The binder covered a patch of a DUF1993 domain-containing protein from Novosphingobium made up of two helices, the long loop between them and the residues just past the second helix. This surface mixed aliphatic side chains and prolines with several acidic groups and an arginine.

Target sequence: MDAAETKNALELLAARLETLSAVLDKAEEWAAEAGVAFDELAAARLAGDMHPLAWQVAGTCTQPLQFVAWSRGADLPNEVQPVVDWAEARAVLADTIALLATEVAAVTPEAKRIVLERMGVYLELPAQRYLDDWILPNLYFHLTTAYAILRMKGVPLGKADFMRHIGGDIRPLAPEPAS

Starting design, a 68-residue helical minibinder: MTPAQKARVAELMAMKAEMRKQVDEWFAEIDEADGDKARSKEIGEQWFQVYEESKQTSEEVFEIRAAA

All structures were computer models, and effects on binding were predicted by scoring them rather than measured.

In the starting design, the binder's Lys16, Arg20 and Lys55 formed salt bridges with the target's Glu88, Asp95 and Glu79, respectively. Binder Trp47 and Phe48 lay against target Leu65 and Leu99, while the rest of the binder's second helix followed the target loop to Val84. Each variant was built from and compared with the reference, meaning the best design up to that point.

The variant combining M13K, D31R and W47I gave a large predicted gain and became the reference. Lys13 rested on target Val84 as methionine had, and neither residue at position 31 held a lasting contact. The smaller Ile47 kept target Leu99 but gave up Leu65. Elsewhere, binder Lys37 and Lys41 gained contacts, while Tyr51 left target Gln81. Added positive charge may have suited the acidic surface, but no single change could be credited.

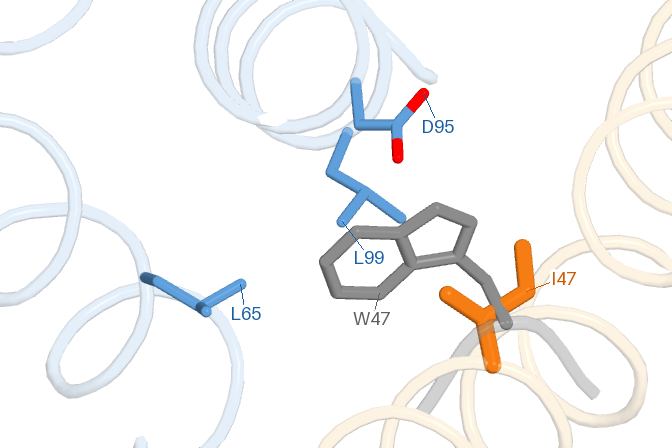
W47I beside target Leu65, Asp95 and Leu99, with the old side chain in gray, the new one in orange and target residues in blue. Each close-up shows one of several predicted models, with close polar atoms joined by dashes; only those that persist from model to model count as bonds in the text.

R20L with S40Y was far inferior by the score. Leu20 exchanged the salt bridge to target Asp95 for nonpolar contact with Val92. Tyr40 leaned on target Arg72, whereas serine had only grazed target residues 102 to 104, and the binder shifted. Losing the charge pair and adding bulk were both plausible costs.

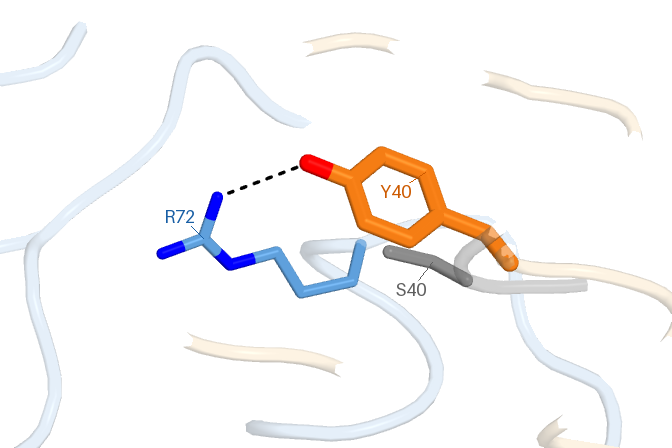
S40Y near target Arg72, with the old binder superimposed on the new pose.

With K41Y, F48L and E52N, predicted binding was greatly reduced. Phe48 had spread across target Leu65, Val68, Ala69, Ala74 and Leu99, but leucine reached only Arg72 and Leu99. Tyr41 added a backbone hydrogen bond with target Arg72 while losing Val104, and Asn52 kept target Leu76 but not Pro77. Thinner hydrophobic coverage probably contributed.

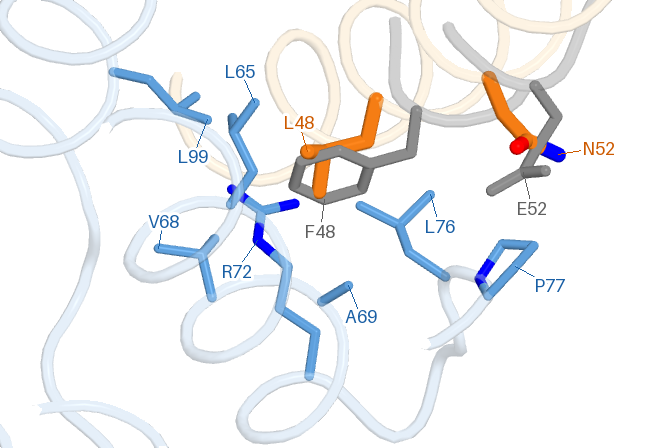
F48L and E52N with target Leu65, Val68, Ala69, Arg72, Leu76, Pro77 and Leu99.

F27Q and I30L together were superior by the score, and both were carried into a new reference. Gln27 retained target Leu99 but dropped the ring's contacts with Asp95 and Ala98. Where Ile30 had merely brushed target Thr102, Leu30 settled against target Ala69, Arg72 and Ala74. The binder moved, and its Arg20 gained a salt bridge to target Glu88. The benefit may have come from this new seating as much as from either side chain.

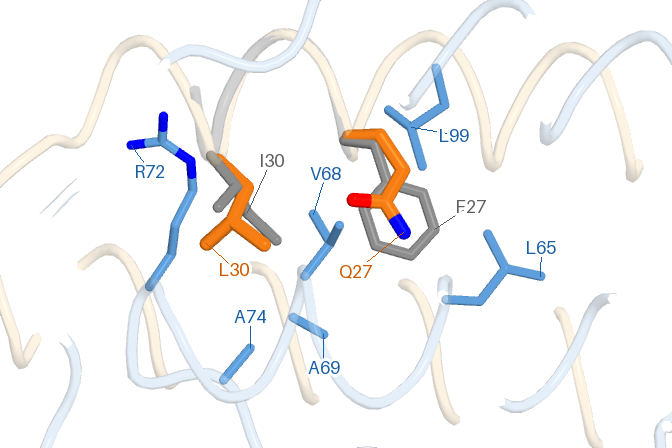
F27Q and I30L near target Ala69, Arg72, Ala74 and Leu99, with the old binder overlaid on the new pose.

R20Y alone produced a large predicted loss. Arginine had paired with both Glu88 and Asp95 of the target, while tyrosine hydrogen-bonded to Glu88 and lay against it and Val92. A neutral ring apparently could not replace a positive charge between two carboxylates.

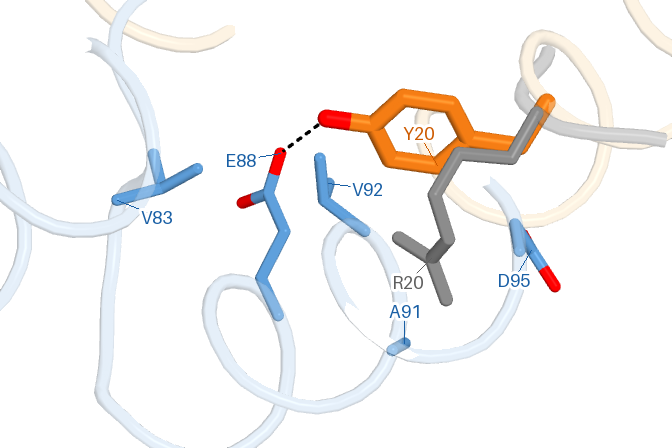
R20Y among target Val83, Glu88, Ala91, Val92 and Asp95.

The K16T variant was far inferior by the score. Lys16 had stretched along target Val84 and Glu88, forming a salt bridge with the latter. The variant could not be placed reliably on the target, so its contacts were unknown, but short, neutral threonine presumably lacked the reach and charge for that role.

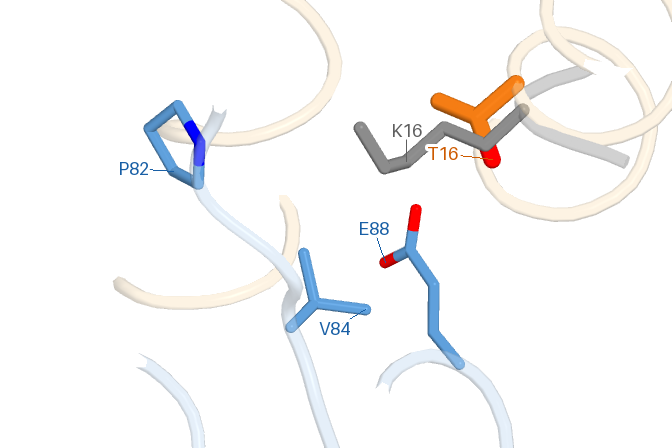
K16T near target Pro82, Val84 and Glu88, with the variant overlaid on the reference pose.

Pairing K13Q with F48D sharply reduced predicted binding. The salt bridge that Lys13 by then made with target Asp85 became a hydrogen bond, and Asp48 scarcely reached target Pro77, on which the phenyl ring had rested. The binder shifted and lost salt bridges from its Arg31 to target Glu103 and from its Asp34 to target Arg72. Both changes made the binder more negative, a likely handicap on this surface.

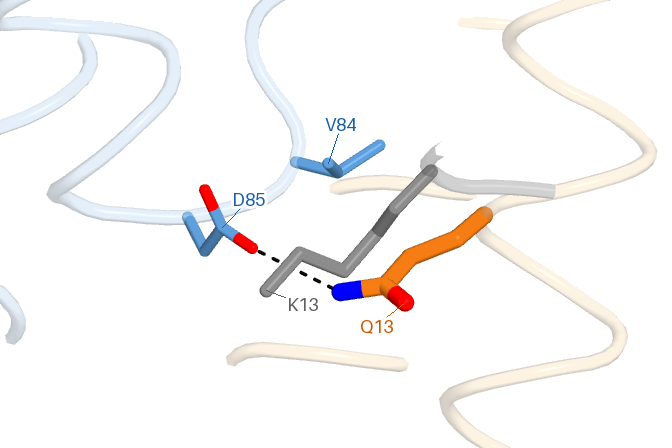
K13Q beside target Val84 and Asp85.

K55R with F62R led to a predicted loss. Arg55 preserved the salt bridge to target Glu79 but not lysine's contact with Pro82. Phe62 had covered target Val84, whereas Arg62 found no stable partner. The extra positive charge seemingly did not make up for poorer nonpolar contact with the loop.

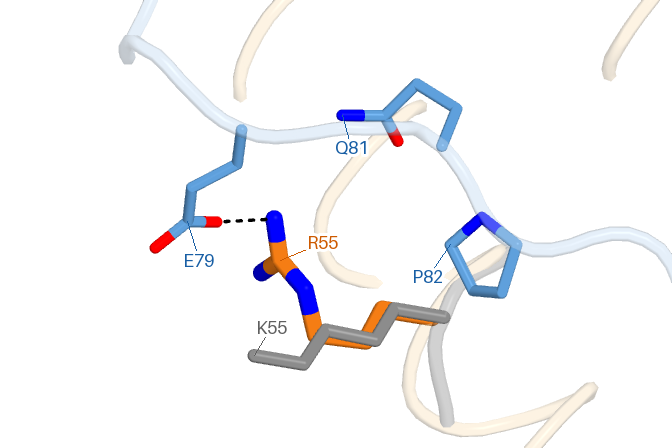
K55R with target Glu79, Gln81 and Pro82.

S40Y, this time on its own, was far inferior by the score. In the current reference, Ser40 hydrogen-bonded to the backbone of target Arg72. Tyrosine lay against that residue without the bond, and binder Asp34 lost its salt bridge to it. The ring probably disturbed a close polar fit.

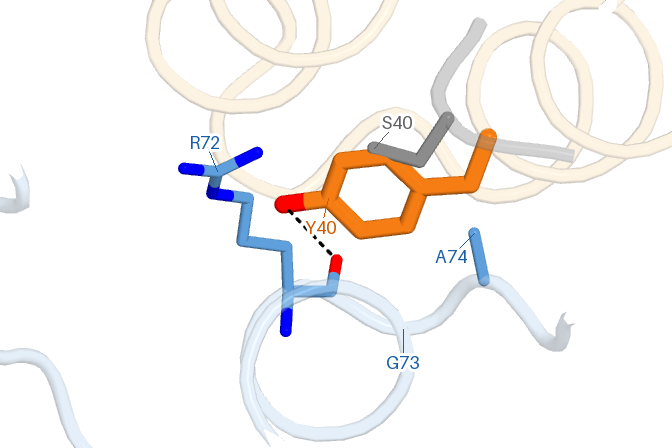
S40Y beside target Arg72, Gly73 and Ala74.

K16R and Y51Q left predicted binding essentially unchanged and were not kept. Arg16 reproduced lysine's contacts with target Val84 and Glu88, including the salt bridge, and added a hydrogen bond to the backbone of Pro82. Gln51 touched target Gln81 as tyrosine had. Both positions appeared to tolerate replacements that preserved their contacts, although opposing effects could have cancelled.

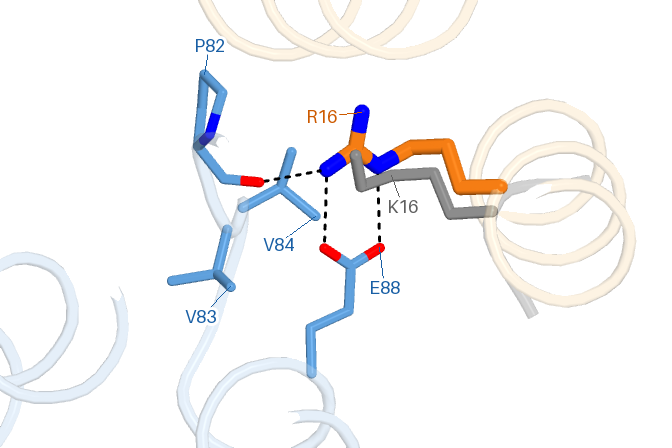
K16R with target Pro82, Val83, Val84 and Glu88.

The combination of Q27V, S40T and I47F brought a large predicted loss. Val27 lost hold of target Leu99, Thr40 met target Thr102 instead of bonding to the Arg72 backbone, and position 47 moved from target Leu76 to Asp95 and Leu99. In the altered pose, binder Lys13 and Arg20 lost their salt bridges to target Asp85 and Glu88, respectively. The cost may therefore have been spread across the interface.

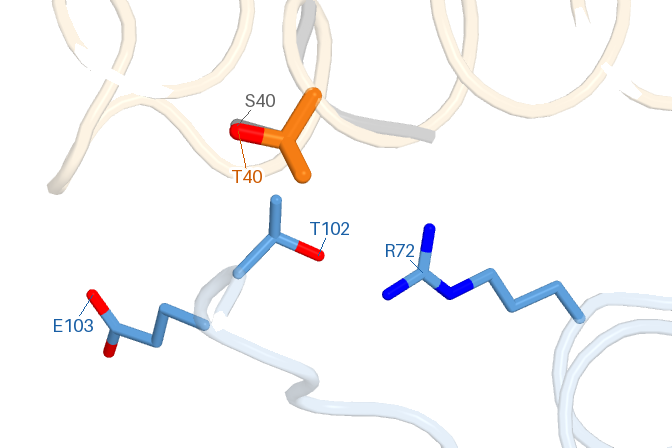
S40T near target Arg72, Thr102 and Glu103, with the old binder superimposed on the new pose.

A variant carrying Y51R, K55Y and S58R was far inferior by the score. All three original residues had engaged the target loop: Tyr51 at Gln81, Lys55 through a salt bridge to Glu79 and contact with Pro82, and Ser58 through a hydrogen bond to the Pro82 backbone. No dependable bound arrangement emerged, so disruption of this stretch was only a likely explanation.

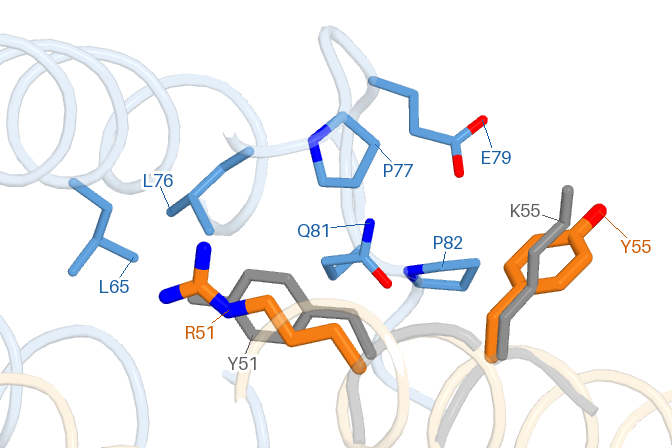
Y51R and K55Y overlaid on the reference pose, near target Leu76, Pro77, Glu79, Gln81 and Pro82.

With K13A, K16M and S58N, predicted binding was greatly reduced. The changes removed the charges that had paired with target Asp85 and Glu88 and replaced the serine bonded to target Pro82. The binder's placement was again uncertain. The result echoed K16T, though it did not isolate position 16.

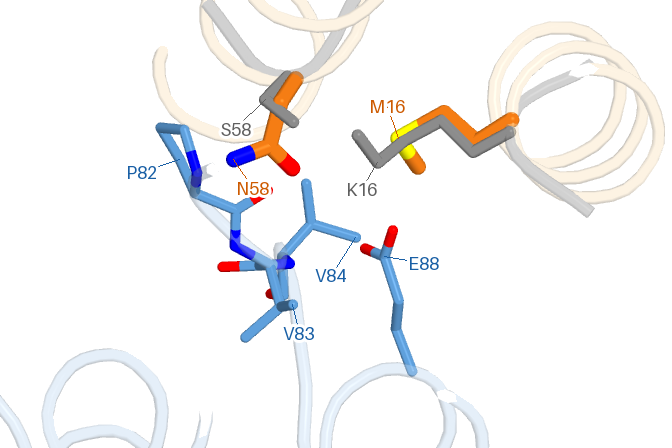
S58N and K16M overlaid on the reference pose, near target Pro82, Val83, Val84 and Glu88.

D24R improved predicted binding, and this variant became the reference. Asp24 had held a negative charge close to target Asp95, whereas arginine lay against that residue and formed a salt bridge with it. Binder Arg20 also gained contact with target Ala91, though Arg31 lost its bridge to target Glu103. The gain belonged to this one change, most likely because it turned repulsion into attraction.

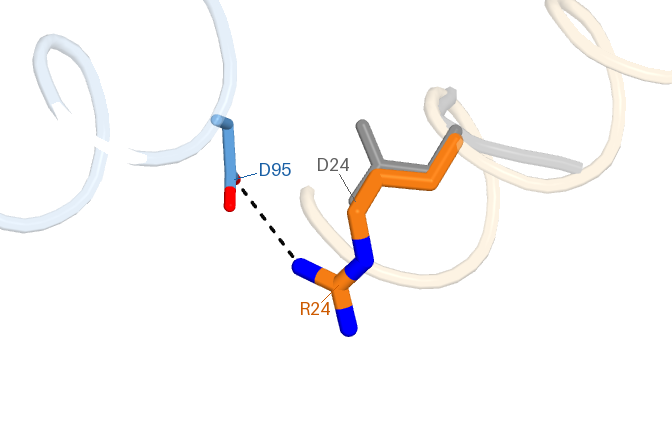
D24R beside target Asp95.

E52Q came out about level by the score and was not adopted. Glu52 had been near the similarly charged target Glu79, which glutamine only skimmed. Removing a like charge without forming a firm new contact apparently offered little here.

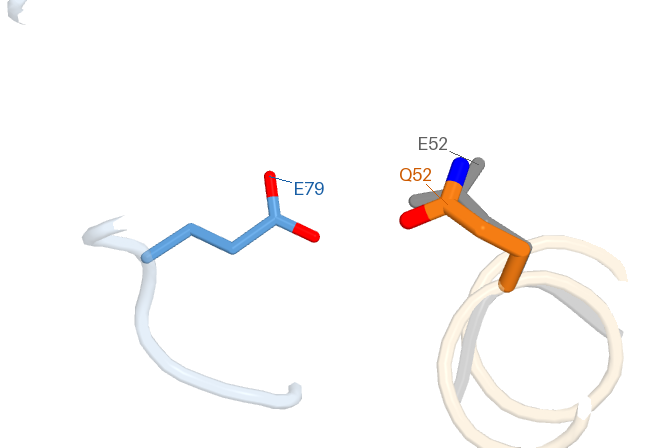
E52Q beside target Glu79.

The best design overall carried M13K, D24R, F27Q, I30L, D31R and W47I. It was far superior to the start by the score, and its interface was modelled with confidence.

Final sequence: MTPAQKARVAELKAMKAEMRKQVREWQAELREADGDKARSKEIGEQIFQVYEESKQTSEEVFEIRAAA

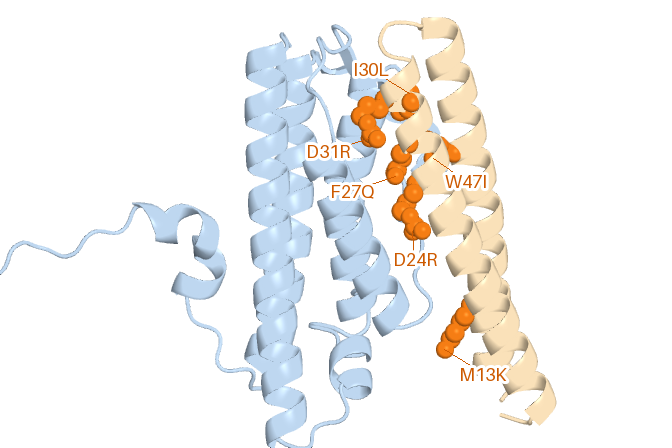
The whole final complex, with the target in pale blue, the binder in pale orange and side chains that differ from the start as orange spheres.

The predictions favored a row of long, positive side chains on the binder's first helix, with positions 13, 16, 20 and 24 facing target Asp85, Glu88 and Asp95. Single changes supported Lys16, Arg20 and Arg24 most directly, and arginine also seemed acceptable at 16. Around target Arg72, the preferred arrangement used the binder's Leu30 for packing, Asp34 for a salt bridge and small Ser40 for a hydrogen bond to the backbone, with Gln27 nearby on target Leu99.

Along the target loop, the favored design placed hydrophobic Ile47, Phe48 and Phe62 on target Leu76, Pro77 and Val84, respectively, with Lys55 paired to target Glu79 and Ser58 bonded to the backbone of target Pro82. The predictions argued against neutral residues at binder positions 16 and 20, an acid at 24 and a bulky ring at 40. Less directly, since those changes came in combinations, they also argued against shrinking Phe48 or replacing it or Phe62 with a charged residue.